# Fitting a nanobody to a MoaD/ThiS family protein

The starting design is a 122-residue nanobody, modelled against helices and neighbouring loops of its target, a MoaD/ThiS family protein from Sphingomonadaceae.

Target: MTEVQIELCGRLADQLGRQISAVVPDRGLAVEGLLATLSTTFPPLEVPIASGRIKVCVNDEIVSQDYVVQPQDEVALFPPVSGG

Starting design: QVQLVESGGGSVQPGESLRLSCQASGRIFSKLPMAWYRQAPGKQRELVARISTDDNKIYGDSAWGRFTISRDNTRNTVYLQMTSLNVEDTAVYYCNGLLIIDEDDNKYERYWGRGTQVTVSS

In silico complex, binder last:
């Protein structure tokens, strides 16, 4: 298990700051599994994740929900519209 | 105001399947993101699967590849099809609805069912 730093962009950062962390298994974790973990760990993320409006960027590319995040990856979350 | 009632739990052997159902009362089911959570003895409650109002689905790590969430708005019902069950899936499974009142202000209401027991043992 490795702690991965996750950048929060736009208004996602308003309540939690620009950086949060999550634990990712050494085998990797699908983006949807990461989102599930974040929604329970960080209450301000629950509504954005439940609405299906979060975009996930890994190593500077937007990825699909089945993409497997590795411990060394750079992860960022974006709101779809208000990401100022 | 919204009541959620789970059914379909029971005892099964490893490798078997179960289908859980959650029936919602109330007029707004089609406007609720719905979810299944579970809690095993001595563990924290975890998100198993979530389905948005637009049918976008996410699965927790423990369910990925084995479980399927779906919804039927005409029956006000959400389902969890569980396959390839193992002993670690033993838990109380809870239905959850999340009424989003104001996404910009992060205002919402949560609704929980009473839970249905799933036991996997040889």
């Amino acid at each position: 298990m490795t702690e991965v730093q996750i950048e929060l962009c736009g208004r996602l950062a308003d309540q939690l700051g620009r950086q949060i962390s999550a634990v990712v298994p050494d085998r990797g974790l699908a983006v949807e599994g990461l989102l599930a973990t974040l929604s329970t760990t960080f209450p301000p993320l629950e509504v954005p994740i439940a609405s299906g409006r979060i975009k996930v960027c890994v190593n500077d590319e937007i990825v699909s929900q089945d993409y497997v995040v590795q411990p060394q990856d750079e992860v960022a979350l974006f709101p779809p519209v208000s990401g100022g | 105001q919204v009541q959620l009632v789970e059914s379909g739990g029971g005892s099964v052997q490893p490798g078997e399947s179960l289908r859980l159902s959650c029936q919602a009362s109330g007029r707004i089911f089609s406007k609720l993101p719905m979810a299944w959570y579970r809690q095993a003895p001595g563990k924290q409650r975890e998100l198993v699967a979530r389905i948005s109002t637009d049918d976008n689905k996410i699965y927790g790590d423990s369910a990925w590849g084995r479980f399927t969430i779906s919804r039927d708005n005409t029956r006000n019902t959400v389902y969890l099809q569980m396959t390839s069950l193992n002993v670690e899936d033993t838990a109380v499974y809870y239905c959850n609805g999340l009424l989003i009142i104001d996404e910009d202000d992060n205002k919402y209401e949560r609704y929980w069912g009473r839970g249905t027991q799933v036991t996997v043992s040889s």

Numbering runs sequentially along each chain rather than by an antibody scheme. The binder's CDR2 meets target Glu32, Gly33, Glu46 and Gln65, CDR1 rests on target Ala50, and CDR3 gathers around target Val47. The framework joins in, with Asp61 pairing with target Arg27 and Trp64 lying against target Ala30 and Glu32.

All structures here are predicted, and every outcome is computed from them rather than measured. Each candidate is built from and compared with the working design, the best so far.

## Candidate 1: Y59R

Problem: Binder Tyr59 in CDR2 lies against target Glu32 and makes backbone hydrogen bonds to it and Gly33. What does Y59R do to complex formation?

Solution: Complex formation is predicted to be disfavoured, so Tyr59 stays. No reliable pose emerges, leaving no contacts to explain why arginine fares worse beside an acidic residue.

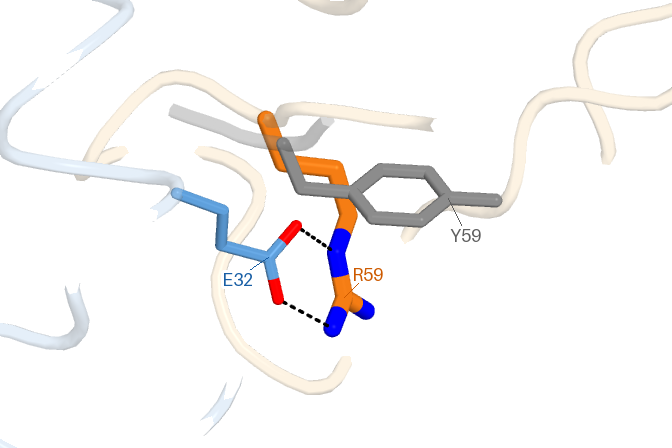
Y59R beside target Glu32, with the old side chain gray, the new one orange and the target blue. Dashes in these pictures mark polar contacts in a single prediction; the text goes by what most predictions agree on, which may be fewer bonds.

## Candidate 2: L98N and D104N

Problem: In the binder's CDR3, Leu98 rests on target Val47, and Asp104 grazes target Arg11. Do L98N and D104N reduce affinity?

Solution: Yes, predicted affinity falls sharply, and both are discarded. The pose is uncertain. A polar amide may suit the hydrophobic valine poorly, but losing the negative charge near Arg11 could also matter.

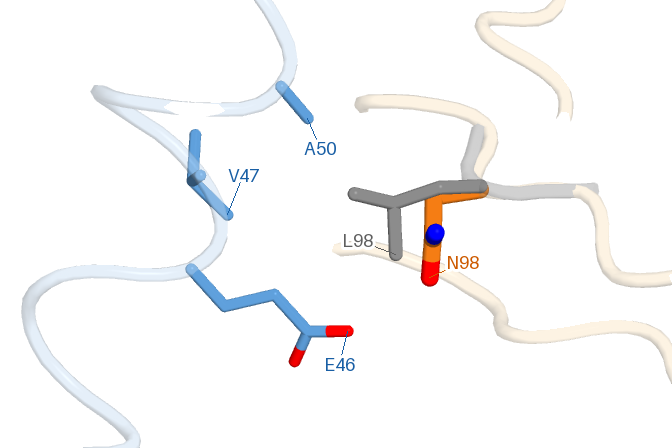
L98N laid onto the earlier pose, with target Glu46, Val47 and Ala50.

## Candidate 3: E103L

Problem: Binder Glu103 in CDR3 contacts target Val47 and forms a salt bridge with target Arg53. Can we make E103L without worrying about losing binding?

Solution: No, binding is expected to drop, so Glu103 remains. The candidate cannot be placed reliably, but leucine may be a poor match for this partly charged surface.

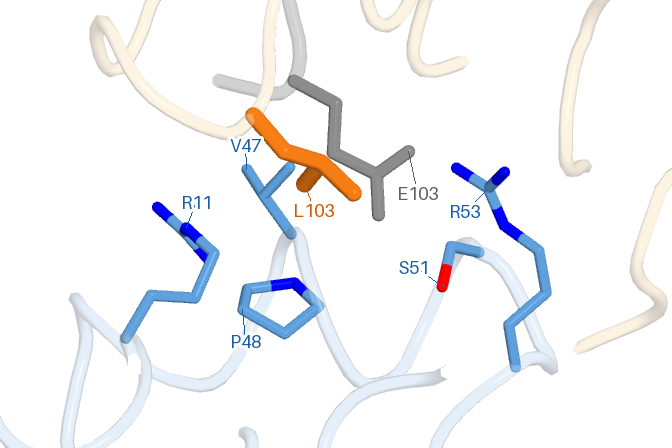
E103L with target Arg11, Val47, Pro48, Ser51 and Arg53.

## Candidate 4: P33T

Problem: Binder Pro33 in CDR1 sits against target Ala50. In which direction does P33T push binding?

Solution: Upward, in the prediction, and Thr33 enters the working design. It only brushes Ala50, so the contacts do not explain the gain. Perhaps a small branched residue suits the loop better than proline's rigid ring.

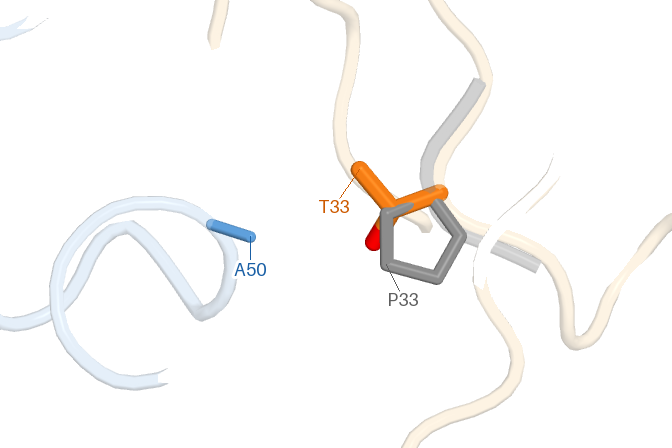
P33T beside target Ala50.

## Candidate 5: N56Y and E103D

Problem: Binder Asn56 in CDR2 touches target Gly52 and hydrogen-bonds to Gln65. Binder Glu103 now forms salt bridges with target Arg11 and Arg53 and a hydrogen bond with Ser51. With N56Y and E103D, would the complex be more or less stable?

Solution: About equally stable, as modelled, so the working design stands. Tyr56 lies against target Gly52 and Gln65, while the shorter Asp103 skims target Val47, Pro48 and Ser51. Either the lost polar bonds matter little or tyrosine's packing compensates.

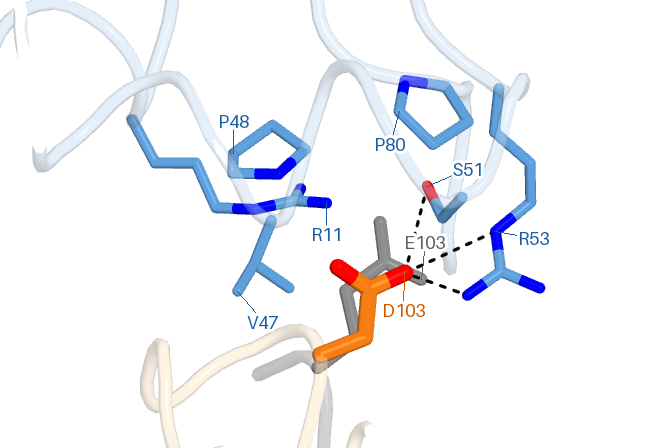
E103D with target Arg11, Val47, Pro48, Ser51 and Arg53.

## Candidate 6: R50L and Y59F

Problem: Binder Arg50 in CDR2 forms a salt bridge with target Glu46 and touches Ala50, while binder Tyr59 holds target Glu32 and Gly33. R50L with Y59F would impair recognition: true?

Solution: True, recognition is predicted to suffer, and neither is kept. Phe59 preserves tyrosine's contacts, but Leu50 retains only Ala50. Binder Asn56 and Lys57 lose their bonds to target Gln65, with Asn56 turning to target Gly52's backbone. Losing arginine's polar tip seems the likelier cause, though neither mutation is isolated.

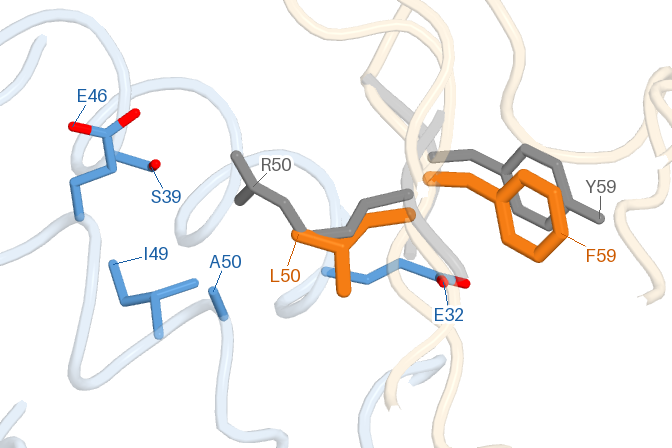
R50L and Y59F with target Glu32, Ser39, Glu46, Ile49 and Ala50.

## Candidate 7: N106G

Problem: Binder Asn106 in CDR3 lightly touches target Val47. How does N106G affect complex formation?

Solution: Complex formation is predicted to be less favourable, so Asn106 stays. Gly106 makes no lasting target contact. So small a loss explains little, but glycine's flexibility may loosen the loop.

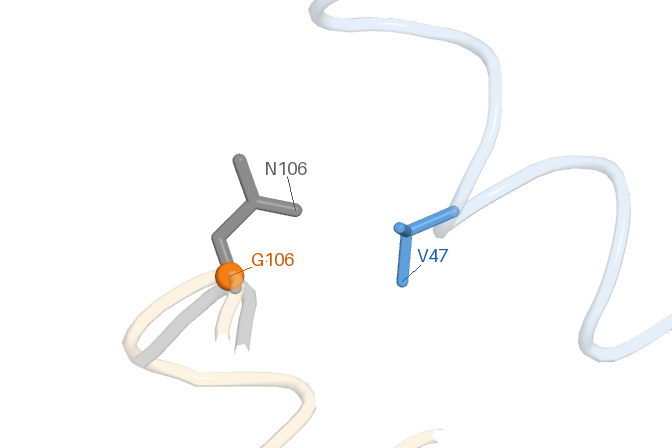
N106G beside target Val47.

## Candidate 8: T33V and Y59R

Problem: Binder Thr33 grazes target Ala50, and binder Tyr59 bonds through its backbone to target Glu32 and Gly33. Do T33V and Y59R reduce affinity?

Solution: No, they raise predicted affinity, and both join the working design. Val33 settles against Ala50, a natural nonpolar pairing. Arg59 keeps tyrosine's contacts and adds a salt bridge to Glu32. Binder Ile58 and Glu103 gain contact with target Leu35 and Val47, respectively. Since Y59R alone fared worse beside Pro33, valine may drive the gain, or arginine's effect may depend on its setting.

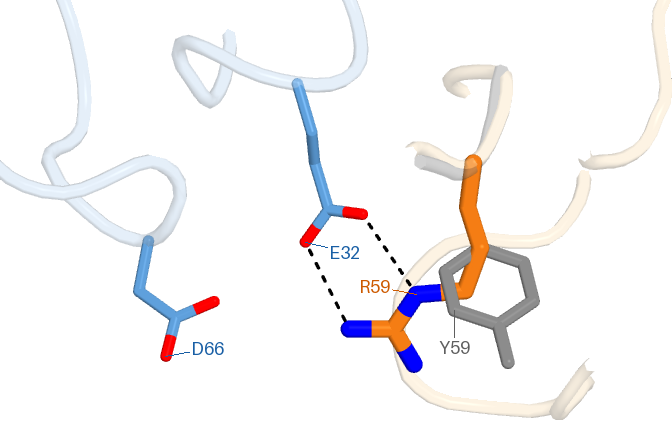
Y59R with target Glu32 and Asp66.

## Candidate 9: R59K and R110S

Problem: Binder Arg59 pairs with target Glu32, and binder Arg110 in CDR3 with target Glu46. Can we make R59K and R110S without risking binding?

Solution: No, binding is expected to drop steeply, so both arginines stay. Lys59 keeps only the backbone bond to Glu32, and Ser110 has no stable contact. Both salt bridges and the bond to target Gly33 vanish, and any of these losses could contribute.

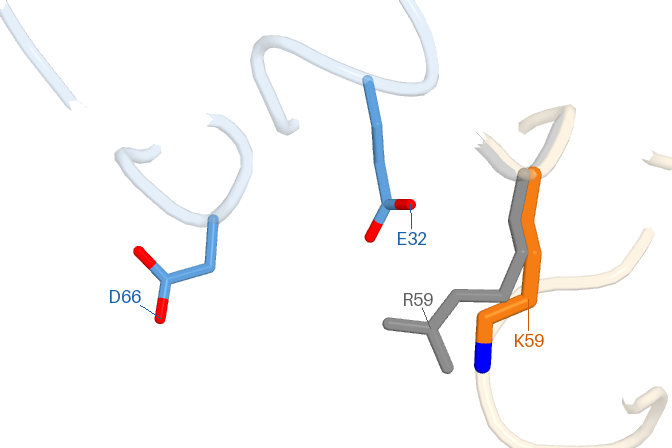
R59K with target Glu32 and Asp66.

## Candidate 10: R50K

Problem: Binder Arg50 now hydrogen-bonds to target Ser39, besides meeting Glu46 and Ala50. Which way does R50K push binding?

Solution: Far downward, by prediction, and Arg50 is retained. No dependable pose is found. Lysine keeps the charge, which suggests that arginine's reach and broad hydrogen-bonding tip are what count.

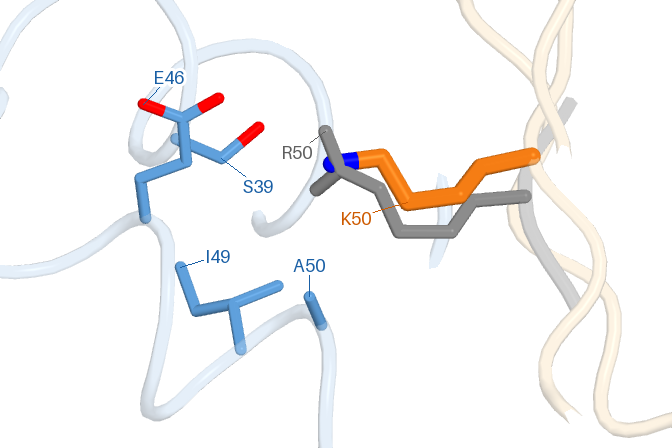
R50K with target Ser39, Glu46, Ile49 and Ala50.

## Candidate 11: V33G and I100S

Problem: Binder Val33 rests on target Ala50, and binder Ile100 in CDR3 on target Val47 and Ser51. Would V33G and I100S make the complex more or less stable?

Solution: Much less stable, as computed, and both are dropped. The pose is unresolved. Stripping nonpolar bulk from a largely hydrophobic contact is a plausible cause, though each mutation's share is unknown.

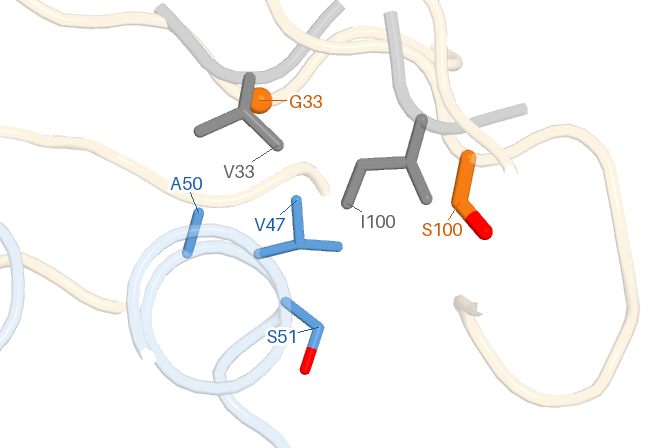
V33G and I100S with target Val47, Ala50 and Ser51.

## Candidate 12: V33A and D54P

Problem: Binder Val33 contacts target Ala50, while binder Asp54 in CDR2 has no consistent target partner. V33A with D54P would impair recognition: true?

Solution: True, predicted recognition weakens, and the working design is unchanged. Ala33 scarcely reaches Ala50, and Pro54 finds no partner. Binder Ser52 gains a bond to Ala50's backbone, but binder Asn56, Glu103 and Asp104 lose their respective interactions with target Gln65, Val47 and Arg11. Alanine may be too small, or proline may distort CDR2.

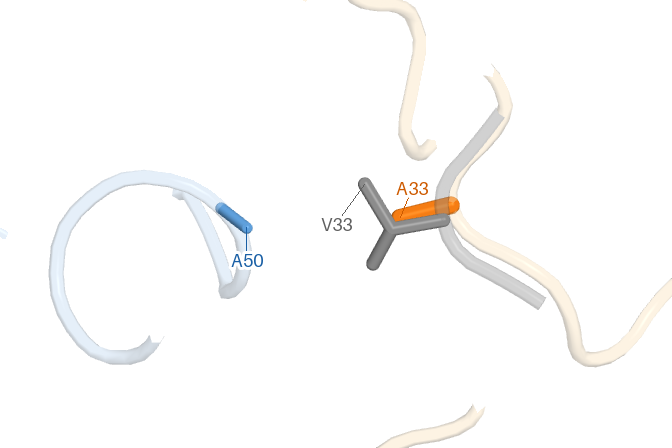
V33A beside target Ala50.

## Candidate 13: R50W

Problem: Binder Arg50 makes polar bonds to target Ser39 and Glu46. What does R50W do to complex formation?

Solution: Complex formation is predicted to be strongly disfavoured, so Arg50 stays. Trp50 spreads over target Ser39, Glu46, Ile49 and Ala50 without those bonds. Binder Asn56 loses its hold on target Gly52 and Gln65, and binder Trp64 its bond to target Glu32. Bulk apparently cannot replace arginine's polar contacts.

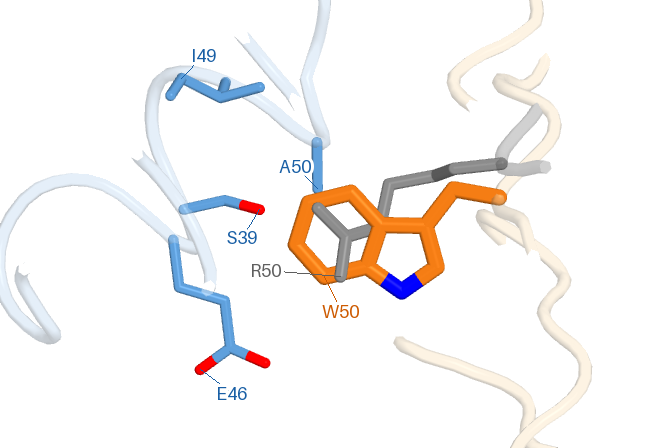
R50W with target Ser39, Glu46, Ile49 and Ala50.

## Candidate 14: S52V and L98I

Problem: Binder Ser52 in CDR2 skims target Ala50, Ser51 and Gly52, and binder Leu98 now just brushes Ala50. Do S52V and L98I reduce affinity?

Solution: Yes, computed affinity drops greatly, and neither is kept. Val52 touches as lightly as serine did, and Ile98 meets target Glu46. Binder Asn56 trades its usual contacts for a bond to target Gly52's backbone, and binder Trp64 loses its packing against target Glu32. Branching close to the backbone at either position may shift the fit.

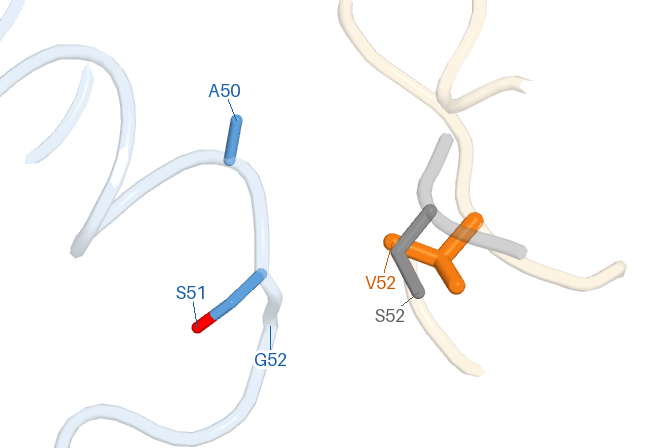
S52V with target Ala50, Ser51 and Gly52.

## Candidate 15: R59A and Y108P

Problem: Binder Arg59 forms a salt bridge with target Glu32, and binder Tyr108 in CDR3 leans on target Val47. Can we make R59A and Y108P without fear of losing binding?

Solution: Yes, binding is predicted to improve, and both enter the working design. Ala59 keeps the backbone bonds to target Glu32 and Gly33, and Pro108 still meets Val47. Binder Asp54 gains a salt bridge to target Arg53, while binder Trp64 and Leu98 reach target Asp66 and Glu46, respectively. Binder Ile100 and Glu103 let go of target Ser51, and binder Asn106 leaves Val47. The Arg59 salt bridge appears dispensable, and proline may steady CDR3, but neither mutation can be credited alone.

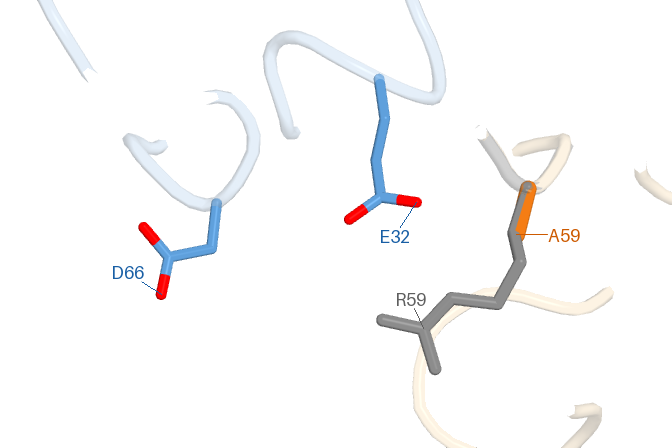
R59A with target Glu32 and Asp66.

## Candidate 16: D104P and N106F

Problem: Binder Asp104 forms a salt bridge with target Arg11, and binder Asn106 now rests on target Pro44. In which direction do D104P and N106F push binding?

Solution: Sharply downward, as modelled, and both are discarded. There is no trustworthy pose. Proline cannot keep the salt bridge, and either its rigidity or phenylalanine's bulk might upset CDR3.

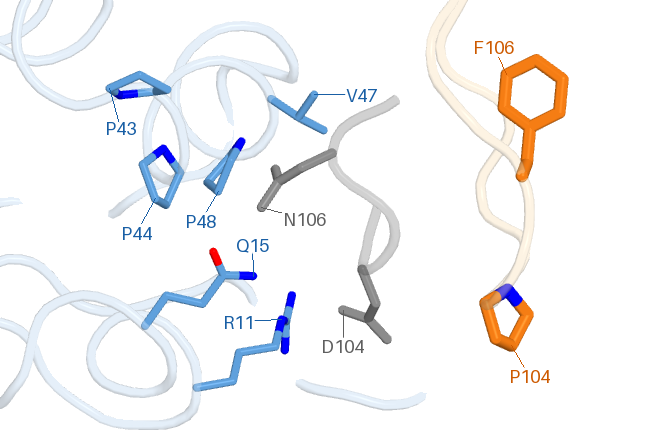
D104P and N106F laid onto the earlier pose, with target Arg11, Gln15, Pro43, Pro44, Val47 and Pro48.

## Candidate 17: N56Q

Problem: Binder Asn56 touches target Gly52 and hydrogen-bonds to Gln65. Would N56Q leave the complex more or less stable?

Solution: Less stable, by prediction, so Asn56 stays. Gln56 keeps Gly52, but both it and binder Lys57 lack bonds to Gln65. Binder Arg50 also loses target Ser39, and binder Trp64 loses target Asp66. The longer side chain probably misplaces the amide.

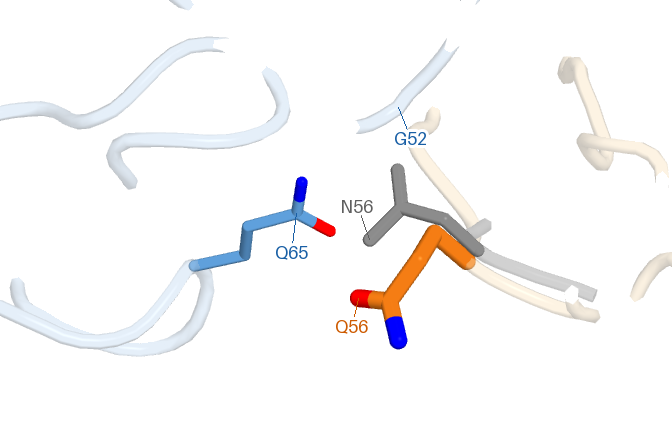
N56Q with target Gly52 and Gln65.

## What this target wants

The best design is candidate 15, which differs from the start by P33V, Y59A and Y108P. It is predicted to bind far better than the starting design, with a confidently modelled interface.

Final design: QVQLVESGGGSVQPGESLRLSCQASGRIFSKLVMAWYRQAPGKQRELVARISTDDNKIAGDSAWGRFTISRDNTRNTVYLQMTSLNVEDTAVYYCNGLLIIDEDDNKPERYWGRGTQVTVSS

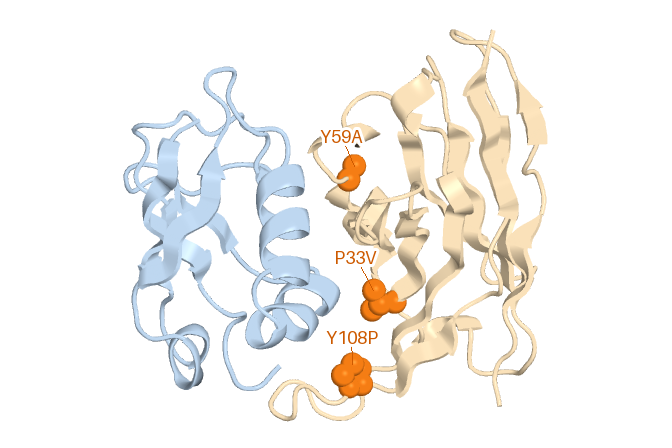
The final complex, with the target pale blue, the binder pale orange and the side chains changed by P33V, Y59A and Y108P as orange spheres.

Around target Val47 and Ala50, the predictions favour compact nonpolar side chains, supplied by binder Val33, Ile100 and Pro108, with Leu98 alongside. Elsewhere they favour complementary charges: binder Asp54, Asp61 and Asp104 face target Arg53, Arg27 and Arg11, and binder Arg110 faces target Glu46.

In CDR2, they favour arginine at 50 and asparagine at 56. Binder Arg50 finishes bonded to target Ser39, without its earlier salt bridge, and binder Asn56 reaches target Gln65. Binder position 59 appears to work mainly through its backbone, so alanine suffices in the final setting, with binder Ile58 and Trp64 covering target Glu32.

The predictions argue against replacing binder Arg50, even with lysine, and against glutamine at 56, leucine at 103 or glycine at 106. Paired mutations suggest, less firmly, avoiding smaller residues at binder positions 33 and 100 and keeping the charges at 104 and 110.